# Reading the interface of a minibinder for KdpE

The starting design is an 87-residue helical minibinder that lays its first helix across the bacterial KDP operon transcriptional regulatory protein KdpE, with its second and third helices adding contacts. Every structure and every effect on binding described here is computed, not measured.

Target sequence: MGSVCIEIVEGNPHLRSLLGWHLQQLEYRVHQAASIYQAREVFLSQQPTLVILDADLPDGDGIEFCRWLHRQQQPLILMLSARSNEADIVAGLKAGADDYLSKPFGMQEFLARVEALIRRQRTPTAPAYLDYGSLQIDLVQRRVRFQGEFIDLTPQEFSLLYVLAQAGGAALSRSELLRRAWPDAIDNPRTIDTHVLSLRKKVELDPRQPSLIQTIRNVGYRFNMESLKPTVPQSPAKLTKERISHQRSTVSTQRS

Starting binder: SSQKQFMKDDAQDLINELTMEWLIDNEEKGFTDKDKKEIFKKADKFLDYILKLLEKVVPVGESEEKMEKIIEKVVMERKEELEELLN

Co-folded model of the target and the binder:
């Protein structure tokens, strides 16, 4: 899924819902927060690409939260504010906002600014969180979750997985993987193969038939995000939640 | 030459996959990281052997697609030799 994650931080529930609905229609993945406290939790767990931030929030100063977000160096920030004077706009931009939009605003203007911001920063700056459905990679905490379970990776395995995933399906040579994943190491590029084996044992459904970390002959390795589609592919540890309405025994109803 | 390098890189990728498969199949032997590195060194010796065979059978100027098929045939016909070397 190429959907961009957007967080909306807005105290007004009607405006928050309206913005969320319009962004979802554009197929963005949206998380909402009504307060700075909630917004911090959402940001740390979801690592959004864009934070839409109201300057006026019930539990604090939105400008100060903007500074905190800016220090994280990952998100684009669109400030919303009822204040349209130059000093308030400048304060928001100096706090780290990438754009500022005064209330009242038209929905088409809002959506156009969102799209422009996202288009501007599509070049990777080492995203802190990658979400592929059944696999999540958190660069800040250096944690990986696969099929709902945290997976223990060594530092070398984590860096290798992250570099492969960040490449978005492009095949990388062993030399390029070594350089990107372990830039301070003086190792033979063939050491990559040992770590690929270890990774496959941990993140492949079947390491004998790897579908996620693939060898591309005469090139190297690539990350195949298509293998991470939302359906749980191995033993159905079960899809039983849809079947609770009728007992399973003699009933062979297929769910969908 | 670029043909020789292509054959080396392509054969190495195929042999490495077979070596990883063998390591998985023999996981009960309890290979340490040092053991795994030695196993890959044995795989490199097999690669050298395969490259000598390929130099004799691959025509000069052969297309990459046809080279890949020849490489796969030569390596897979000798999979048991690889596995004996890895033991």
């Amino acid at each position: 899924m190429g959907s961009v994650c957007i967080e909306i931080v807005e105290g007004n529930p009607h405006l928050r819902s309206l913005l969320g609905w319009h962004l979802q229609q554009l197929e963005y993945r949206v998380h909402q927060a009504a307060s700075i406290y909630q917004a911090r939790e959402v940001f740390l767990s979801q690592q959004p690409t864009l934070v839409i931030l109201d300057a006026d929030l019930p539990d604090g100063d939105g400008i100060e939260f903007c500074r905190w977000l800016h220090r994280q160096q990952q998100p684009l920030i669109l400030m919303l504010s009822a204040r349209s004077n130059e000093a308030d706009i400048v304060a928001g931009l100096k706090a780290g906002a990438d754009d500022y939009l005064s209330k009242p605003f038209g929905m088409q203007e809002f959506l156009a600014r969102v799209e422009a911001l996202i288009r501007r920063q599509r070049t990777p700056t080492a995203p802190a969180y990658l979400d592929y459905g059944s696999l999540q990679i958190d660069l800040v905490q250096r944690r990986v979750r696969f099929q709902g379970e945290f997976i223990d990776l060594t530092p070398q395995e984590f860096s290798l997985l992250y570099v492969l995933a960040q490449a978005g399906g492009a095949a990388l040579s062993r030399s390029e993987l070594l350089r990107r994943a372990w830039p301070d190491a003086i190792d033979n590029p063939r050491t990559i193969d040992t770590h690929v084996l270890s990774l496959r044992k941990k993140v492949e459904l079947d390491p004998r038939q790897p579908s996620l970390i693939q060898t591309i002959r005469n090139v190297g390795y690539r990350f195949n995000m298509e293998s991470l589609k939302p359906t749980v592919p191995q033993s159905p540890a079960k899809l039983t939640k849809e079947r609770i309405s009728h007992q399973r025994s003699t009933v062979s109803t297929q769910r969908s | 030459s670029s043909q020789k390098q292509f054959m080396k890189d392509d054969a190495q990728d195929l042999i490495n996959e077979l070596t990883m498969e063998w390591l998985i199949d023999n996981e009960e032997k309890g290979f340490t990281d040092k053991d795994k590195k030695e196993i890959f060194k044995k795989a490199d010796k097999f690669l050298d052997y395969i490259l000598k065979l390929l130099e004799k059978v691959v025509p000069v100027g052969e297309s990459e697609e046809k080279m890949e098929k020849i490489i796969e045939k030569v390596v897979m016909e000798r999979k048991e030799e690889l596995e004996e070397l890895l033991n």

The site is rich in arginine, and the binder's acidic side chains meet the target's Arg174, Arg190, Arg200, Arg208 and Arg217. Amid these charges, the binder's Met20, Leu23 and Ile24 gather around target Leu197. All replacements are in the binder, and all residues numbered above 87 belong to the target.

## Glu21→Val

Glu21, on the first helix, only grazes target Arg208. Does Glu21→Val reduce the binder's affinity? No, predicted affinity increases, and this mutant becomes the running best.

Valine rests against Arg208, while binder Phe40 gains contact with Arg190 and Thr194. The benefit may come from that packing, or from shedding an underused charge on an already acidic helix.

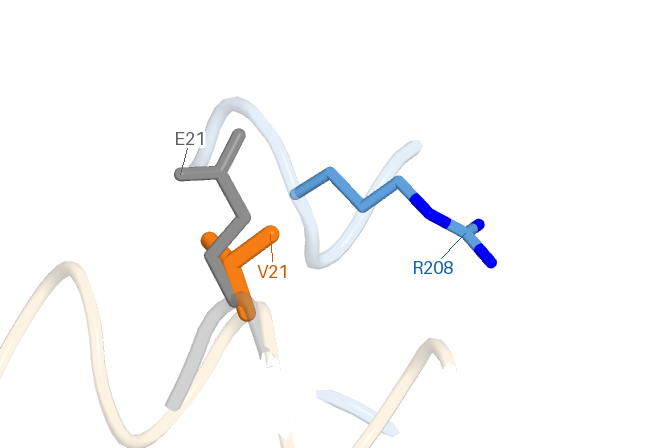
Glu21→Val beside target Arg208, with the old side chain gray, the new one orange and target residues blue. Only one of the repeated predictions is pictured each time, with dashes for its possible hydrogen bonds; the text counts only contacts that most of the models share.

## Met20→Phe

Met20 lies against target Asp193, Val196 and Leu197. Would Met20→Phe bind any differently from the running best? No, essentially no differently in the prediction, so methionine stays.

The ring keeps Asp193 and Leu197 and trades Val196 for Arg200, while binder Phe40 leaves Thr194. Apparently another large hydrophobic side chain can serve here.

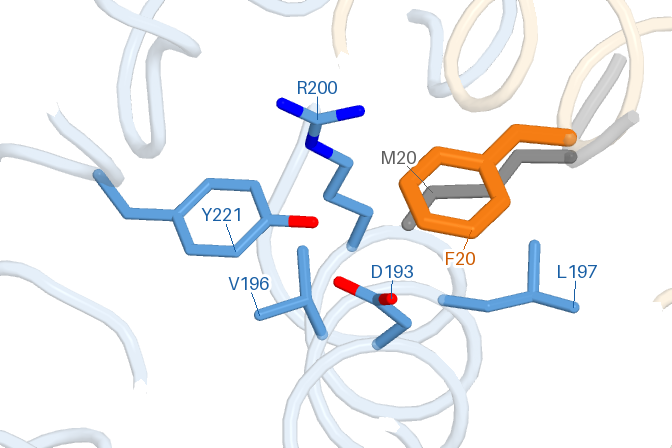
Met20→Phe among target Asp193, Val196, Leu197 and Arg200.

## Asp13→Gly

Asp13 forms a salt bridge with target Arg174, touches Thr215 and Arg217, and hydrogen-bonds to the backbone of Asn218. Would Asp13→Gly make a stronger or a weaker candidate? Weaker, the prediction suggests.

Glycine hardly reaches Arg174 and Thr215. Losing the polar anchors probably explains the decline, and glycine may also loosen the helix.

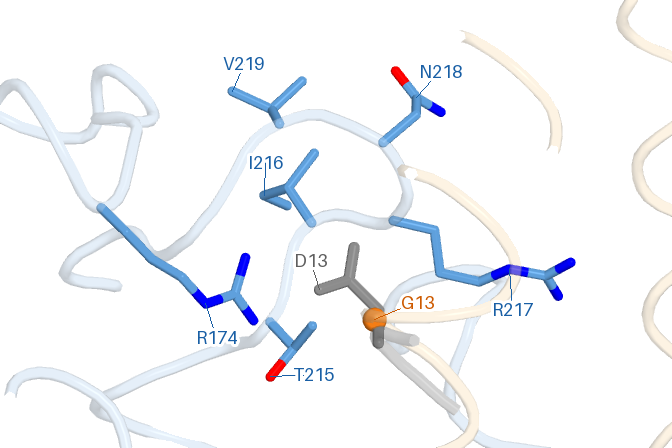
Asp13→Gly with target Arg174, Thr215, Arg217 and Asn218.

## Met20→Tyr

Return to Met20, on its patch of target Asp193, Val196 and Leu197. Please excuse the basic question, but what does Met20→Tyr do to affinity? It reduces predicted affinity sharply.

Tyrosine contacts Val196, Leu197 and Arg200, and hydrogen-bonds to Tyr221 and the Asp193 backbone. Since phenylalanine is tolerated, suspicion falls on the hydroxyl, which may cost more to fit and bury than its bonds repay.

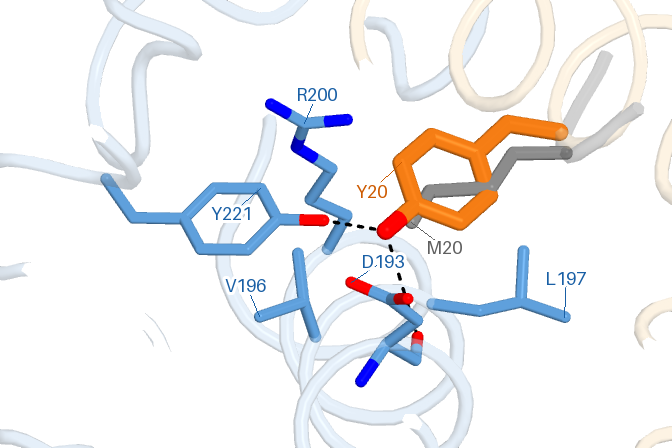
Met20→Tyr among target Asp193, Val196, Leu197, Arg200 and Tyr221.

## Asp9→Asn and Lys36→Ile

Asp9 touches target Asn218, while Lys36, on the second helix, sits near the like charge of Lys201. Do Asp9→Asn and Lys36→Ile reduce affinity? No, computed affinity rises, and both enter the running best.

Asn9 adds a hydrogen bond to Asn218 and Ile36 settles against Thr194 and Leu197, although binder Glu27 loses a salt bridge to Lys201. Exchanging repulsion for hydrophobic contact plausibly helps, but neither replacement can be credited alone.

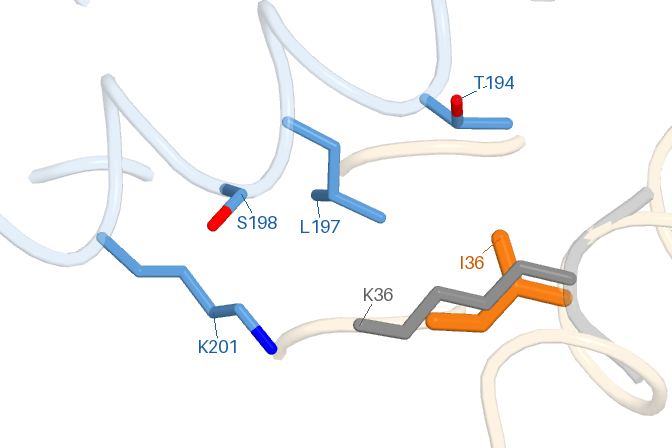
Lys36→Ile near target Thr194, Leu197 and Lys201.

## Asn16→Tyr and Ile24→Leu

Asn16 hydrogen-bonds to target Arg190 and Asp193, and Ile24 nestles among Leu197, Lys201, Pro207 and Arg208. Would Asn16→Tyr with Ile24→Leu bind any differently? Yes, more weakly, as modelled.

Leucine keeps the same neighbours and adds a backbone hydrogen bond with Arg208. Tyrosine touches its partners without hydrogen-bonding, while binder Ile36 leaves Leu197 and Phe40 leaves Arg190. The bulky ring may be responsible, though the paired change leaves that open.

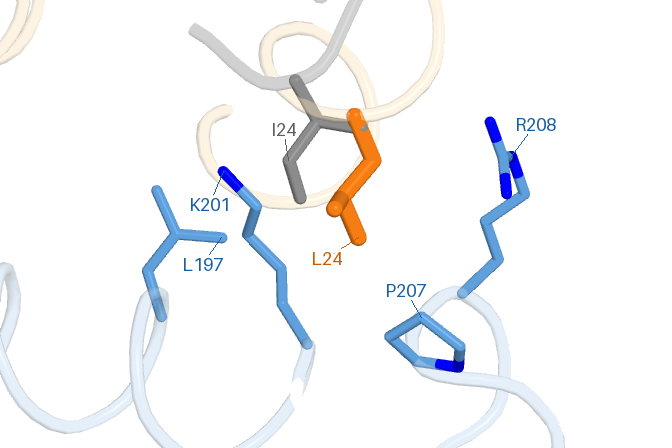
Ile24→Leu among target Leu197, Lys201, Pro207 and Arg208.

## Val21→Ile

Val21 leans on target Arg208. Would the Val21→Ile mutant be a stronger or a weaker candidate? Neither; it is predicted to be about equivalent, and valine stays.

Isoleucine makes the same contact, so its extra carbon seems to find nothing useful to do.

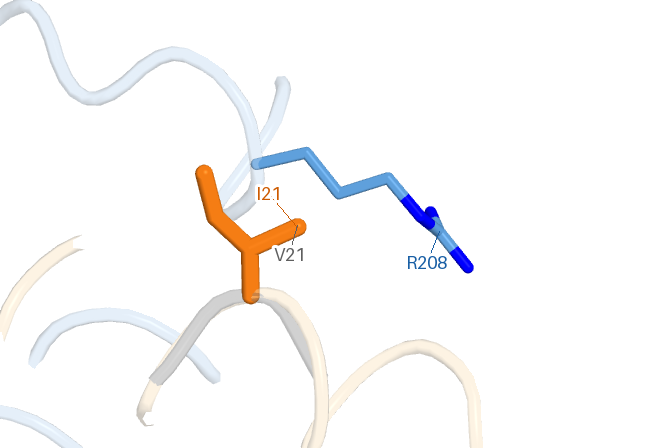
Val21→Ile beside target Arg208.

## Asp13→Gln

Asp13 still links target Arg174 with the Asn218 backbone. What does Asp13→Gln do to affinity? It lowers it in the prediction.

Glutamine touches Thr215, Arg217 and Asn218 and hydrogen-bonds to the backbones of Ile216 and Asn218, but the salt bridge is gone. With glycine also falling short, the charge facing Arg174 looks important.

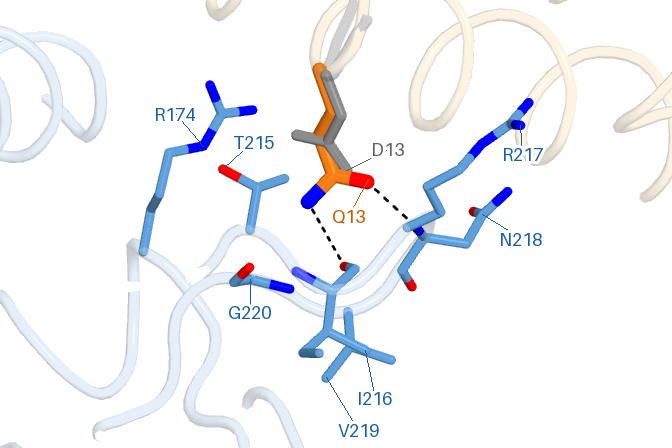
Asp13→Gln with target Arg174 and the stretch from Thr215 to Gly220.

## Asn16→Thr

Asn16 offers hydrogen bonds to target Arg190 and Asp193. Does Asn16→Thr reduce affinity? No, modelled affinity increases, and threonine joins the running best.

It keeps a hydrogen bond to Arg190 and fits against Asp193. A compact, neutral, polar side chain may suit this spot between opposite charges.

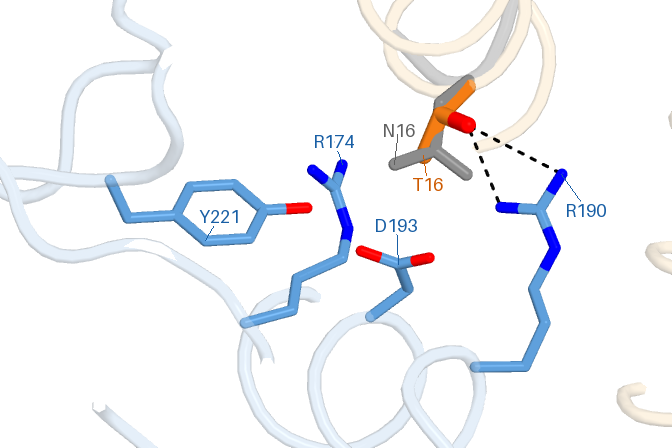
Asn16→Thr with target Arg174, Arg190, Asp193 and Tyr221.

## Asp25→Gly and Ala43→Leu

Asp25 forms a salt bridge with target Arg208, while Ala43, on the second helix, scarcely meets Arg190. Would Asp25→Gly with Ala43→Leu change binding? Yes, it is expected to be weaker.

The bridge disappears, and leucine engages Arg190 no better than alanine. Packing shifts elsewhere too, with binder Phe40 leaving Arg190. The lost charge pair is a plausible cause, though it is not tested alone.

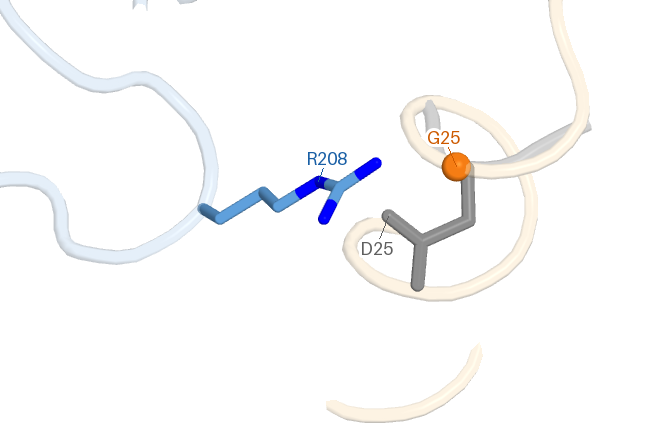
Asp25→Gly beside target Arg208.

## Ile71→Trp

Ile71, on the third helix, only brushes target Arg217. Would Ile71→Trp give a stronger or a weaker candidate? Weaker, by the computation.

Tryptophan is just as peripheral, while binder Glu68 loses its backbone hydrogen bond with Arg217 and Phe40 leaves Thr194. The local contacts explain little; perhaps the large ring disturbs the binder's own packing.

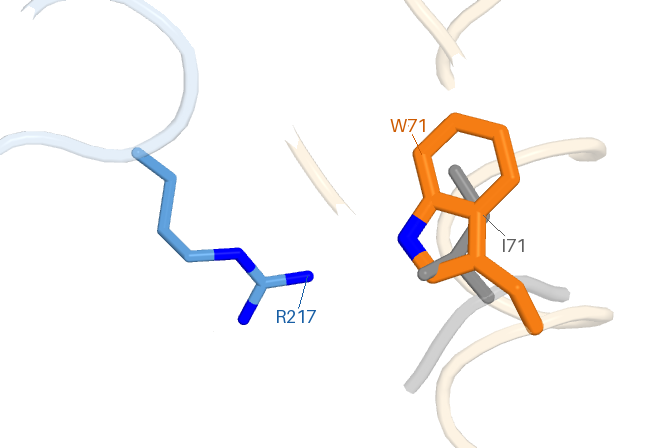
Ile71→Trp near target Arg217.

## Glu17→Asp

Glu17 forms a salt bridge with target Arg200 and both touches and hydrogen-bonds to Thr215. A simple question: what does Glu17→Asp do to affinity? It leaves predicted affinity about where it was, so glutamate stays.

Aspartate preserves these interactions, suggesting that either length of acid will do.

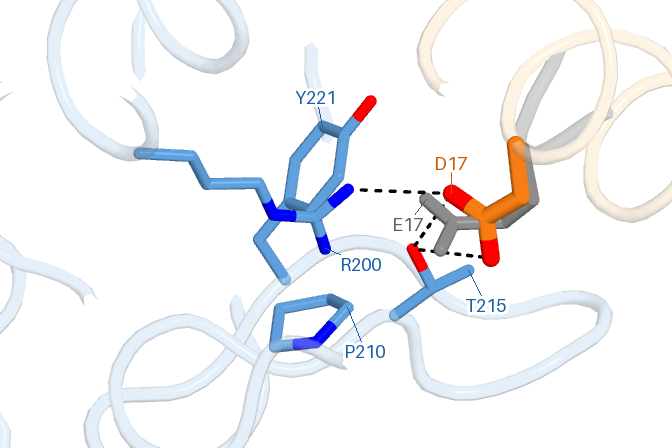
Glu17→Asp with target Arg200, Pro210, Thr215 and Tyr221.

## Thr16→Asp

Thr16 hydrogen-bonds to target Arg190 and lies against Asp193. Does Thr16→Asp reduce affinity? Yes, predicted affinity decreases.

Aspartate gains salt bridges with Arg174 and Arg190, but brings its negative charge close to Asp193. That repulsion may outweigh the attractions.

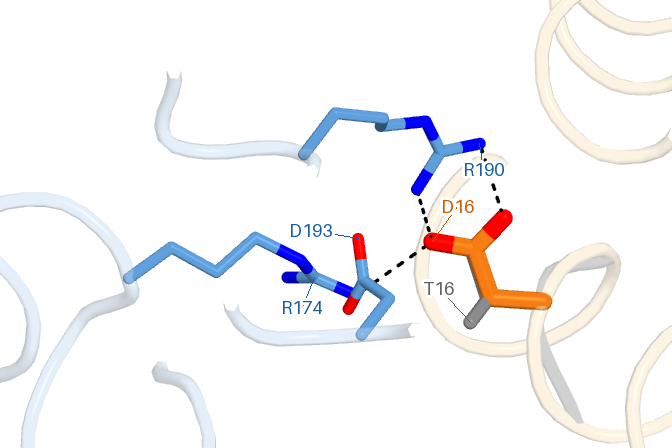
Thr16→Asp near target Arg174, Arg190 and Asp193, with the old binder laid onto the new pose.

## Asp10→Gln and Glu72→Asp

Asp10 and Glu72, from the first and third helices, both form salt bridges with target Arg217. Would Asp10→Gln with Glu72→Asp bind any differently? No, modelled binding is much the same, and neither is kept.

Gln10 hydrogen-bonds to Arg217 and touches Asn218, while Asp72 retains a bridge. These may offset the lost charge and the loss of binder Glu68's backbone hydrogen bond.

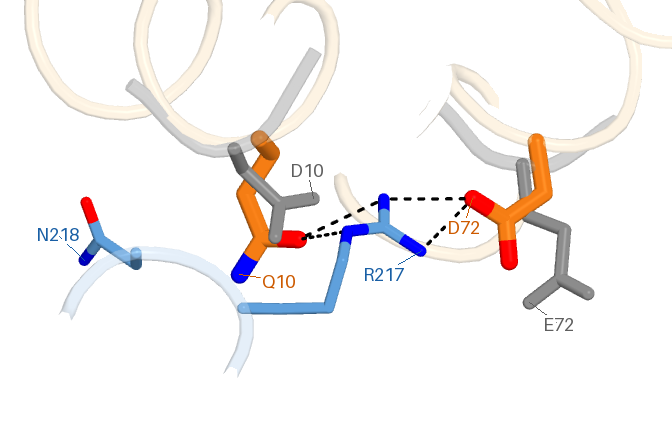
Asp10→Gln and Glu72→Asp with target Arg217 and Asn218.

## Glu17→Lys and Asp25→Ser

Glu17 pairs with target Arg200, and Asp25 with Arg208. Would Glu17→Lys with Asp25→Ser be a stronger or a weaker candidate? Far weaker, according to the prediction.

The binder cannot be placed reliably, so there are no new contacts to read. Both acids are gone, and lysine would probably repel Arg200, but the share of each replacement is unknown.

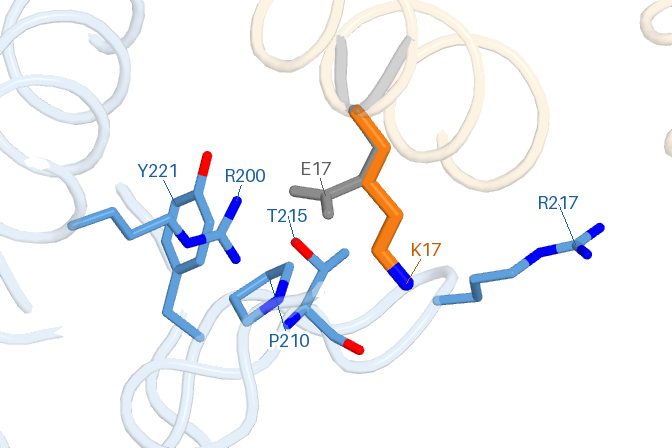
Glu17→Lys near target Arg200 and Thr215, with the mutant laid onto the earlier design's pose.

## Leu23→Trp and Phe40→Ile

Leu23 touches target Leu197, while Phe40, on the second helix, spans Arg190, Asp193 and Thr194. What do Leu23→Trp and Phe40→Ile do to affinity? They reduce it, as computed.

Tryptophan still meets Leu197 and binder Glu27 regains its bridge to Lys201, but isoleucine reaches only Arg190. Losing the broad phenyl ring may be the cost, although tryptophan's bulk could contribute.

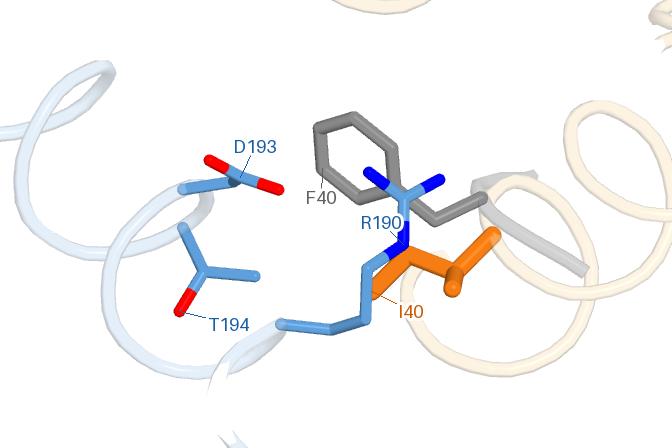
Phe40→Ile with target Arg190, Asp193 and Thr194.

## Val21→Lys and Glu72→Gln

Val21 rests on target Arg208, and Glu72 pairs with Arg217. Do Val21→Lys and Glu72→Gln reduce affinity? No, predicted affinity seems steady, and the running best is unchanged.

Lysine makes little contact with Arg208, glutamine holds Arg217 through a hydrogen bond, and binder Glu68 loses its backbone bond. Neither valine's packing nor the charge at position 72 appears essential.

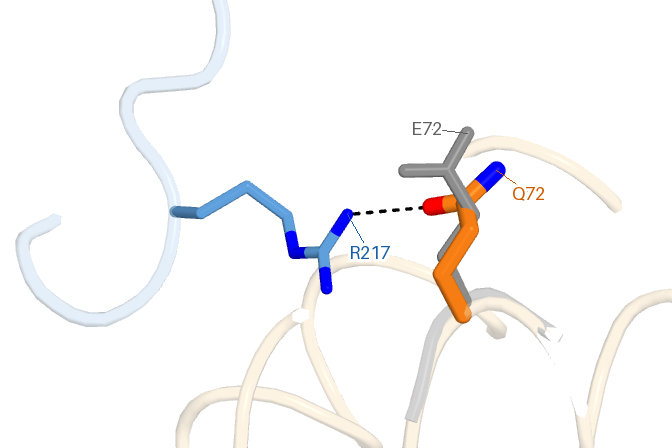
Glu72→Gln beside target Arg217.

## The resulting design and what KdpE asks of a binder

The best design overall carries Asp9→Asn, Asn16→Thr, Glu21→Val and Lys36→Ile. It ranks far above the start in predicted binding, and its interface is modelled with confidence.

Final binder: SSQKQFMKNDAQDLITELTMVWLIDNEEKGFTDKDIKEIFKKADKFLDYILKLLEKVVPVGESEEKMEKIIEKVVMERKEELEELLN

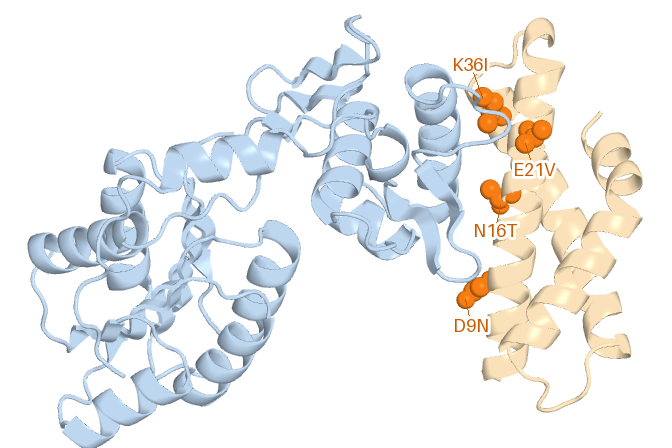
The whole final complex, with the target pale blue, the binder pale orange and side chains that differ from the start as orange spheres.

The predictions favor a first helix that presents acids to particular target arginines. The clearest case is binder Asp13 facing Arg174. Paired replacements also point to an acid of either length at 17 for Arg200, and to aspartate at 25 for Arg208. Position 16, beside target Asp193, does best with small, neutral threonine.

Along the target helix bearing Leu197, they favor hydrophobic cover: methionine or phenylalanine at binder position 20, supported by Leu23, Ile24, Ile36 and Phe40, although those supporting positions are varied only in pairs. Positions 10, 21 and 72 are more forgiving.

They argue against tyrosine at 20, glutamate at 21, aspartate at 16, tryptophan at 71 and removal of the anchoring acids. On this surface, an added hydrogen bond or salt bridge seems worthwhile only when the whole side chain suits its neighbours.